# A minibinder against a PadR regulator, side chain by side chain

We start with a 91-residue minibinder and its target, a bacterial transcription regulator containing a PadR N-terminal domain.

Target: MEPLARLGRATVDVLVELLADDRPRWGLELIKATGRPSGTVYPLLDRLEQAGWVTSSWDDDAGRRGPRRRLYALTPDGAAAARAAVRRATSARPARLAPRPVTG

Starting binder: SLKEMIKEVIKAFEKYYKTKDIKQLIKDLEEAMGGEKFSKKDKDKLKRLVKENANKPYNWIVWFQVALIGAEALGYSESEVVDMFMEVNNE

The two are predicted to dock like this:
């Protein structure tokens, strides 16, 4: 798995959705859940797959009518990295970085 | 309507996967999307998208992207297209 040094907010939003449910997710579900444009979500899913954070597959269940769905899931390493990234993005900056008052 | 346009896009692709007639697919898609309301730029984008994905499995990604071109040209938002696609998929 290849680490990604900087993740945009759209990528974090998608990782949150993938972490919330460990079943493979349809790409349109991710677009709807994040509210991000498809022109943003599909390329970032491709980047995540190329980096080894996610895998994708065609939903080839013979019982489903109509076109195939592309499903995405975190890899084990990707899930660990995604949890760390989401924690970092959602953490408030610690108060210890604020200037201390000079009151003796 | 947006729902009718999406259904016609689906029908066009279903026919294409039986016939493999890409020229008929492009014609059917242009008709489904209101024909003359399509700019030359949007028509060229449509043709490129279809040709680049012609050999891929029968799937929602390409169909959604095609329908989005038509729907946005008609003034619909992407969120409206996503919602309608999911509604049609559940029928």

The binder met the target with a loop and two helices. The loop and the beginning of helix 4 lay against the target's Trp58 and its Gly66 to Arg70 stretch. Further along, helix 4 reached target Leu28, Ser38 and Tyr42, while helix 5 covered a surface including target Trp26, Leu28, Lys32 and Ser38.

Every structure and binding outcome here is a prediction, with no experimental measurement behind it. Each design was compared with its parent, the best binder up to that point.

## The loop and the two helices

The first design changed Tyr58 to Phe in the binder's loop. The tyrosine had rested on target Gly66 and Pro67, with a backbone hydrogen bond to Arg68. Set against the parent, the variant was indistinguishable in predicted binding, and tyrosine stayed. Phenylalanine lost the packing but held the backbone bond, suggesting that the hydroxyl added little.

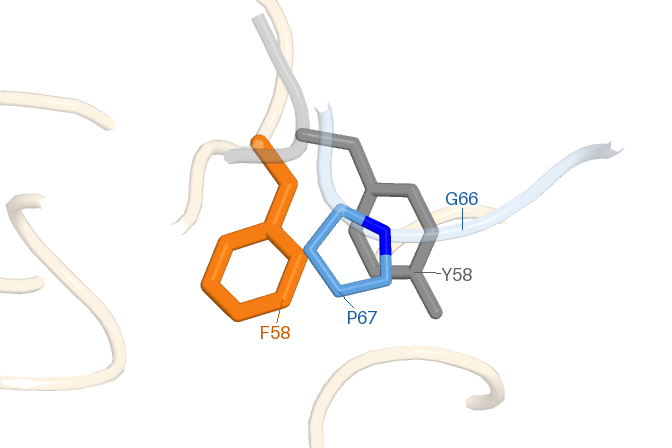
Tyr58 to Phe, with the old side chain gray, the new one orange, and target Gly66 and Pro67 blue. Only one of the repeated predictions is pictured each time, with dashes for its possible hydrogen bonds; the text goes by what most predictions agree on, which may be fewer bonds.

In helix 4, Phe64 to Trp enlarged a ring that had touched target Leu28 and Ser38. Introducing it decreased the predicted affinity. No reliable bound arrangement emerged, so crowding by the larger ring is only a possible explanation.

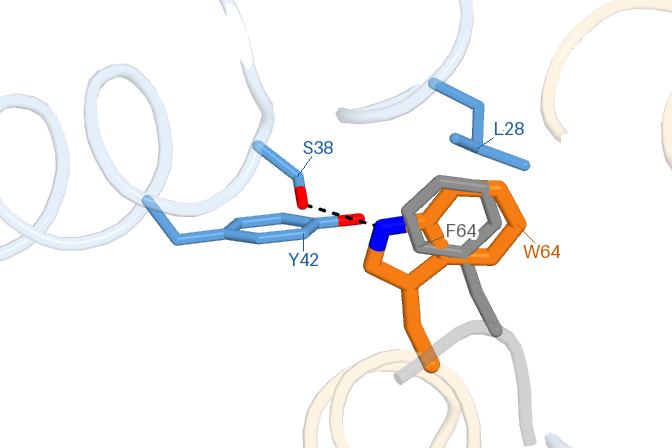
Phe64 to Trp, with target Leu28, Ser38 and Tyr42.

In helix 5, Val82 to Asp put a negative charge where valine had leaned on target Lys32. Modelled binding moved downward. We might have imagined a salt bridge, but the binder could not be placed with confidence. Perhaps the site was too sheltered from water for a carboxylate.

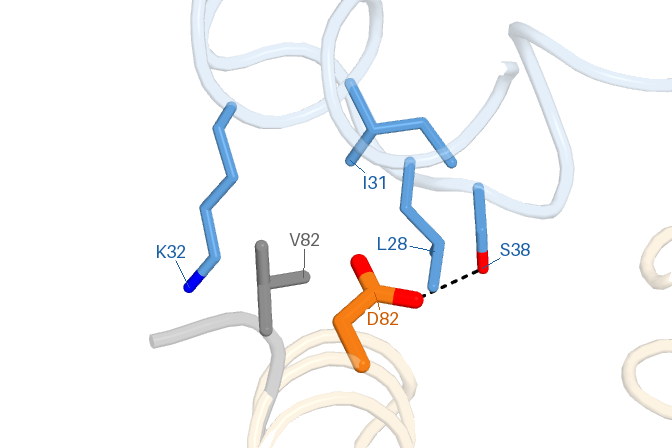
Val82 to Asp, with target Leu28, Ile31, Lys32 and Ser38.

On the same helix, Glu78 to Asp shortened a side chain that had touched target Pro37 and hydrogen-bonded to the backbone and side chain of Ser38. Beside the parent, its computed binding was inferior. The docked position was again uncertain, though aspartate may simply have lacked the reach for those bonds.

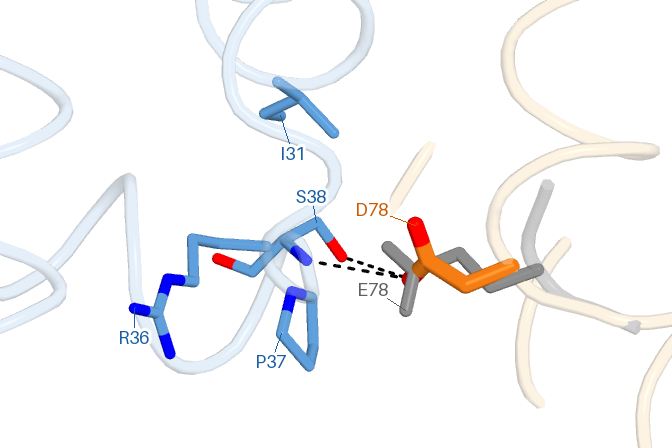
Glu78 to Asp, with target Ile31, Arg36, Pro37 and Ser38.

Near the end of helix 5 came Asn89 to Tyr. The asparagine had contacted target Trp26 and hydrogen-bonded to Arg69. This change increased the predicted affinity and was carried forward. Tyrosine kept those interactions, lay against target Arg64 and Arg69, and added a hydrogen bond to Arg64. A long ring with a polar tip probably suited these neighbors, since arginine offers both a flat face and hydrogen-bond donors.

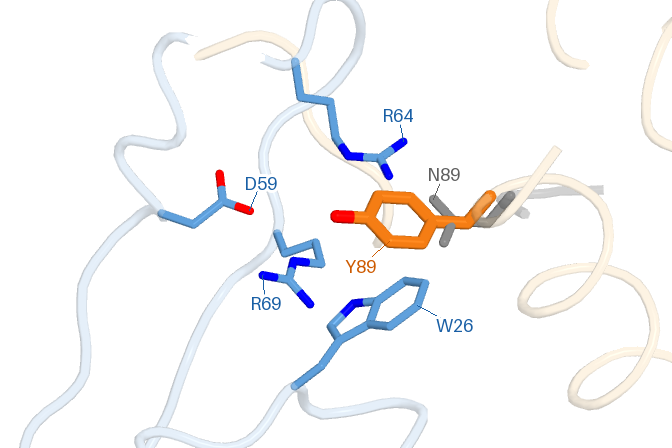
Asn89 to Tyr, with target Trp26, Asp59, Arg64 and Arg69.

## Around the target's Trp58, Pro67 and Leu28

Back in the binder's loop, Pro57 to Ile replaced a residue that had sat against target Trp58. Modelled binding moved neither up nor down, and proline stayed. Isoleucine found no consistent partner, and binder Val82 lost touch with target Lys32, so neither lost contact appeared essential.

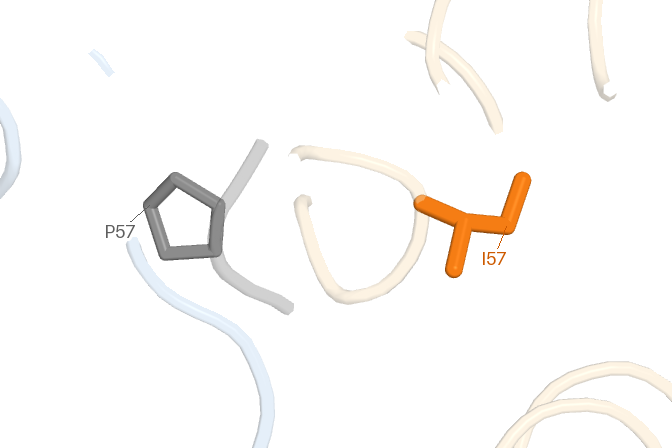
Pro57 to Ile, with the old binder overlaid on the new pose and no target residue near enough to draw.

Phe64 to Gln put a polar amide in place of the helix 4 ring beside target Leu28 and Ser38. Compared with the parent, predicted binding was weaker. Glutamine only grazed those residues and target Tyr42, while Leu28 lost binder Phe85 as a partner and gained Val82. The patch likely needed firmer nonpolar contact than an amide supplied.

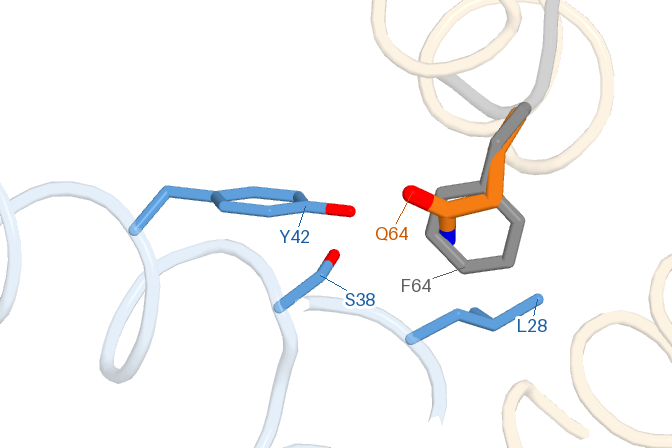
Phe64 to Gln, with target Leu28, Ser38 and Tyr42.

Tyr58 to Glu charged the loop position that had touched target Gly66 and Pro67 and bonded to the Arg68 backbone. Introducing it lowered the computed affinity. Glutamate merely brushed target Trp58, Pro67 and Arg68. Nearby, binder Trp60 lost its backbone bond to Arg68, binder Pro57 and Ile61 lost contacts, and binder Lys56 approached the like-charged target Arg70. That wider disturbance apparently outweighed a new bond from binder Tyr89 to the target's Pro67 backbone.

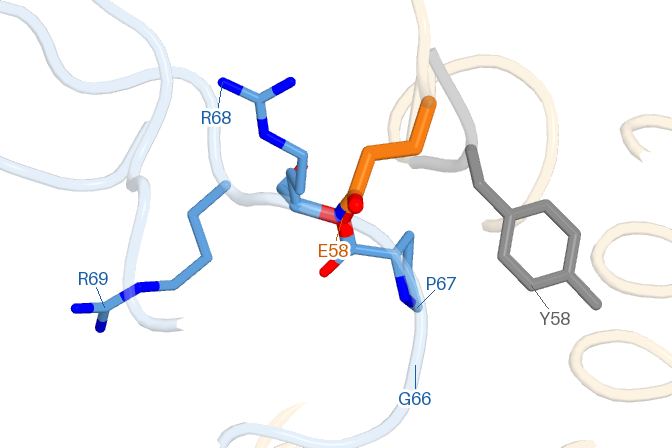
Tyr58 to Glu, with target Gly66, Pro67, Arg68 and Arg69.

In helix 5, Phe85 to Ile exchanged a ring resting on target Leu28 for a smaller, branched side chain. Predicted binding moved upward, and this became the parent. Isoleucine reached both Leu28 and Trp26 of the target. Elsewhere, binder Glu14 engaged target Gly66 and binder Trp60 met target Trp58, while binder Pro57 and Tyr58 gave up contacts. The compact side chain may have let the surfaces settle together better.

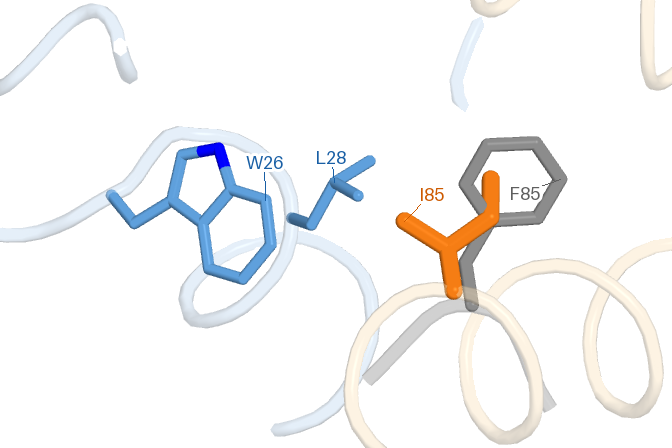
Phe85 to Ile, with target Trp26 and Leu28.

## Where the loop enters helix 4

Ile61 to Asp placed an acid in helix 4, where isoleucine had lain against target Tyr42. Set against the parent, its predicted binding was superior, and the change was kept. The binder shifted, and aspartate hydrogen-bonded to target Trp26. Binder Lys56 and Pro57 took over from Trp60 against target Trp58, Lys56 neared target Arg70, and binder Glu14 released target Gly66. The new bond may have helped, though its effect cannot be separated from the shift.

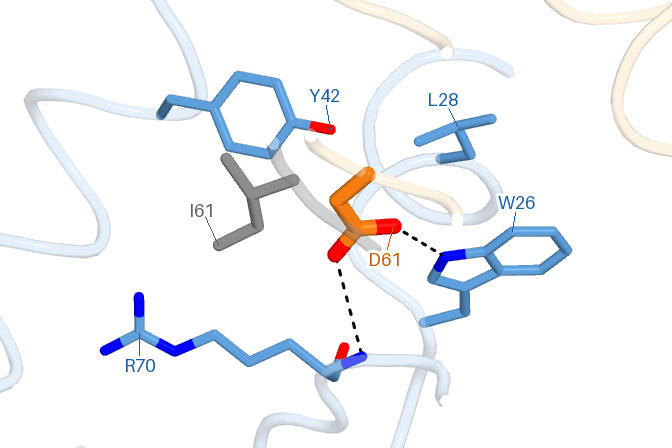
Ile61 to Asp, with the old binder overlaid on the new pose, beside target Trp26, Leu28, Tyr42 and Arg70.

In the loop, Asn59 to Met altered another residue touching target Trp58. The substitution decreased the expected affinity. Methionine touched the same tryptophan, so the contacts did not explain the loss.

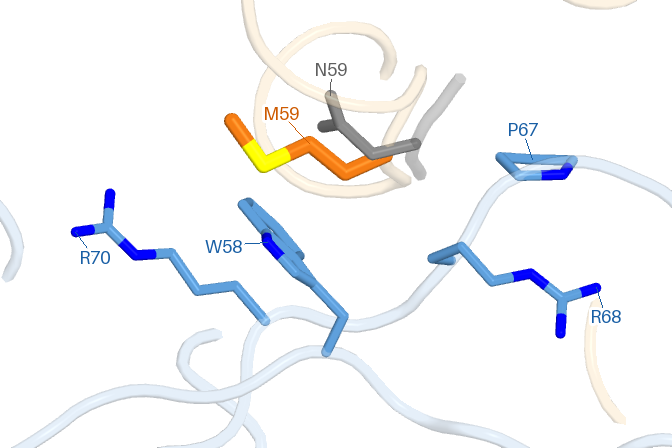
Asn59 to Met, with target Trp58, Pro67, Arg68 and Arg70.

Trp60 to Ala removed a large ring from helix 4. The tryptophan had contacted target Trp26 and Pro67 and hydrogen-bonded to the backbones of Pro67 and Arg68. Modelled binding rose, and alanine was carried forward. It retained the Pro67 packing and the Arg68 bond but lost the rest, and binder Tyr58 left target Gly66. Those losses do not explain a gain, although the bulky ring may have been awkward to accommodate.

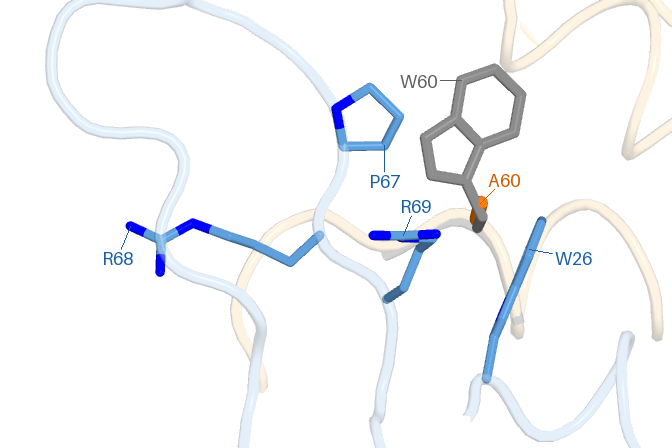
Trp60 to Ala, with target Trp26, Pro67, Arg68 and Arg69.

## The helical face and its neighboring loop

Glu78 to Tyr replaced the helix 5 acid that had touched target Pro37 and bonded to Ser38. Against the parent, computed binding was far inferior. Yet tyrosine preserved those interactions and added target Ile31. Binder Val82 gained target Leu28, while binder Met86 lost target Trp26. The contacts hardly accounted for so large a fall; possibly a carboxylate was a much better partner for Ser38 than a neutral hydroxyl.

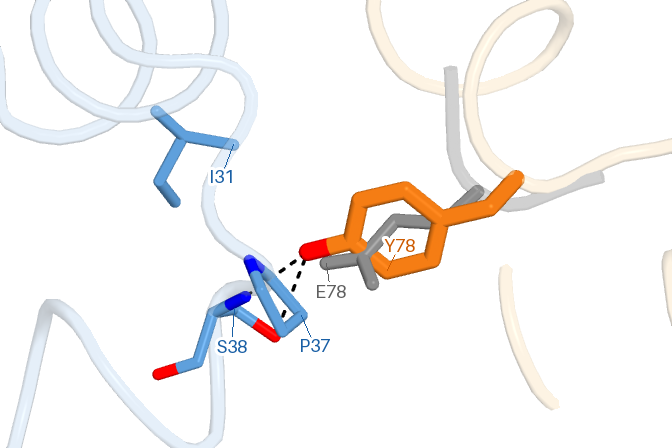
Glu78 to Tyr, with target Ile31, Pro37 and Ser38.

The next design combined Ala60 to Leu, Trp63 to Ile and Phe64 to Leu, all in helix 4. Alanine had touched target Pro67 and bonded to the Arg68 backbone, tryptophan had also touched Pro67, and phenylalanine had met target Leu28, Ser38 and Tyr42. Together the changes increased the predicted affinity, and all were kept.

Leu60 added target Trp26 to alanine's contacts, Ile63 had no regular target partner, and Leu64 held target Leu28 and Tyr42. Binder Tyr58 regained target Gly66, binder Val82 reached Leu28, and binder Gln65 left Tyr42. Medium-sized nonpolar side chains may have fitted this face better, but no single change can take the credit.

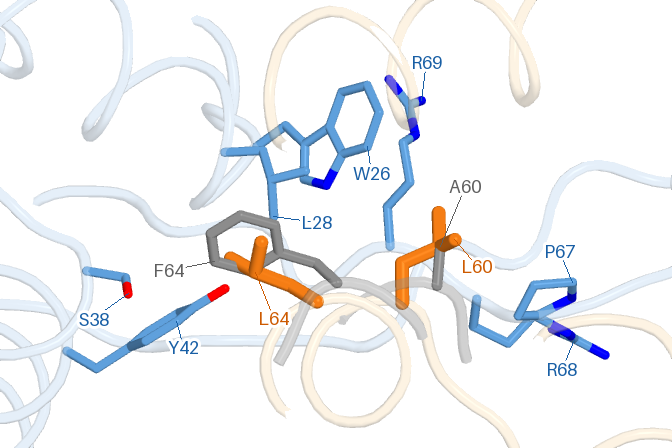
Ala60 to Leu and Phe64 to Leu, with target Trp26, Leu28, Ser38, Tyr42, Pro67, Arg68 and Arg69.

Met86 to Asn shortened a helix 5 residue that had spanned target Trp26, Leu28, Glu29 and Lys32. Modelled binding went down. Asparagine reached only Trp26. Although binder Ile85 gained that tryptophan, binder Tyr89 lost it, along with a hydrogen bond to target Arg64. Methionine's flexible, nonpolar length probably covered ground that a short amide could not.

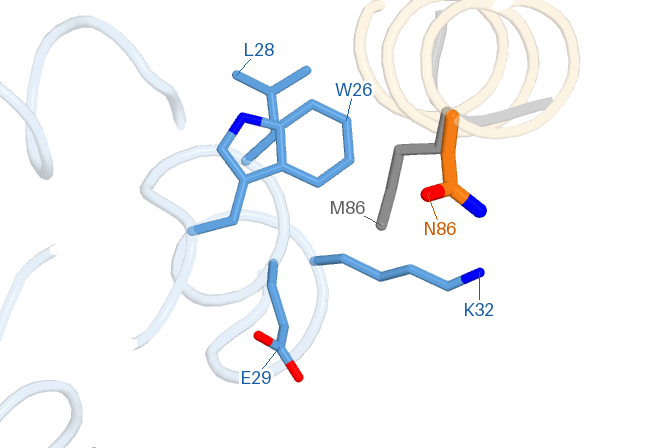
Met86 to Asn, with target Trp26, Leu28, Glu29 and Lys32.

Val82 to Leu lengthened a helix 5 side chain that by now rested on target Leu28. The variant and parent were indistinguishable in predicted binding, so valine stayed. Leucine added target Ile31 and Lys32, and binder Gln65 regained target Tyr42. There seemed to be room for extra bulk, but little reward for it.

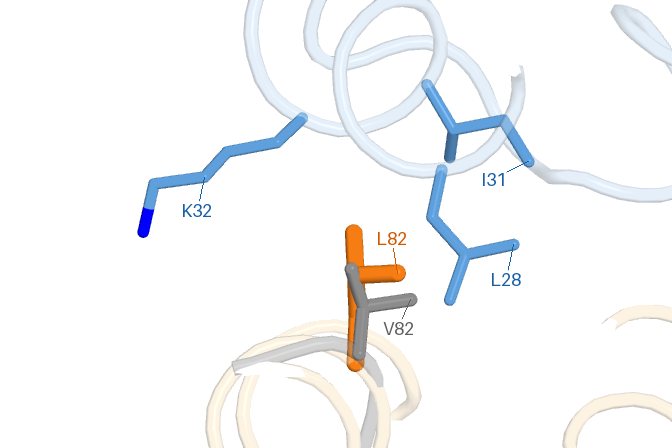
Val82 to Leu, with target Leu28, Ile31 and Lys32.

Tyr58 to Glu then appeared on this newer parent, where the loop tyrosine again touched target Gly66 and Pro67 and bonded to the Arg68 backbone. It left the predicted affinity essentially unchanged, and tyrosine was retained. Glutamate kept Pro67 and the backbone bond, and binder Ile10 also reached Pro67. The same change had been costly earlier, which suggests that the altered surroundings now held the loop in place.

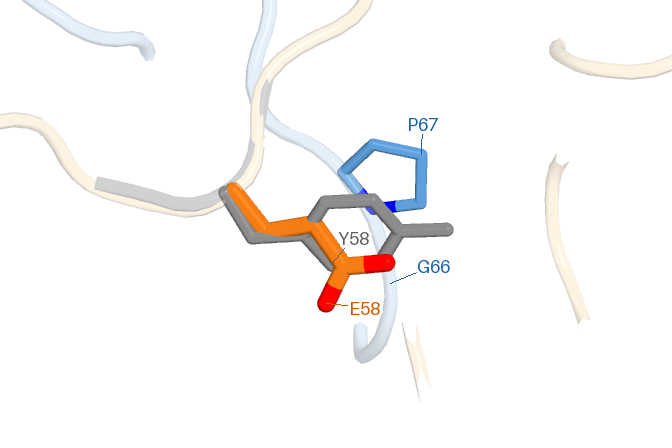
Tyr58 to Glu, with target Gly66 and Pro67.

## The interface as a whole

The best design was the one that emerged from the triple change in helix 4. It carried Trp60 to Leu, Ile61 to Asp, Trp63 to Ile, Phe64 to Leu, Phe85 to Ile and Asn89 to Tyr. It was predicted to bind far better than the start, with a confidently modelled interface.

Best design: SLKEMIKEVIKAFEKYYKTKDIKQLIKDLEEAMGGEKFSKKDKDKLKRLVKENANKPYNLDVILQVALIGAEALGYSESEVVDMIMEVYNE

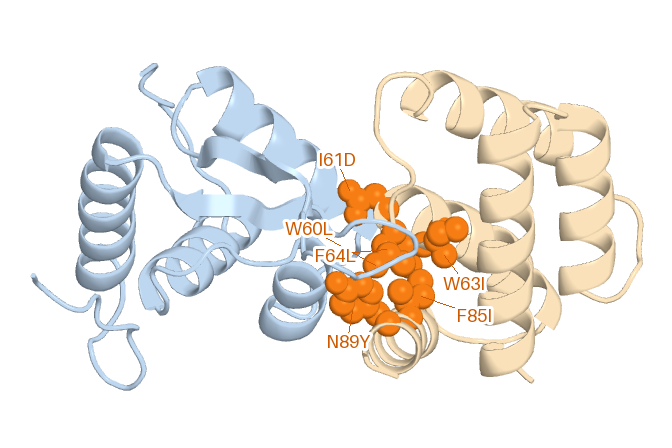
The final complex, with the target pale blue, the binder pale orange, and side chains that differ from the start as orange spheres.

So what does this target want from a binder? On helix 5, the predictions favored glutamate at 78 for target Ser38, and tyrosine at 89 for target Trp26, Arg64 and Arg69. Between them, they favored nonpolar cover over target Leu28: valine or leucine at 82, isoleucine at 85 and methionine at 86.

On helix 4, they favored aspartate at 61, which ended up hydrogen-bonded to target Tyr42, and something smaller than tryptophan at 60. The leucines at 60 and 64 and isoleucine at 63 were supported only as a group. Binder positions 58 and 60 held target Arg68 through their backbones, with some freedom in their side chains.

The predictions argued against shortening the acid at 78 or, especially, trading it for tyrosine. They also disfavored tryptophan at 64, methionine at 59, and the polar replacements at 64, 82 and 86, where the surface around target Leu28 appeared to prefer well-fitted nonpolar side chains.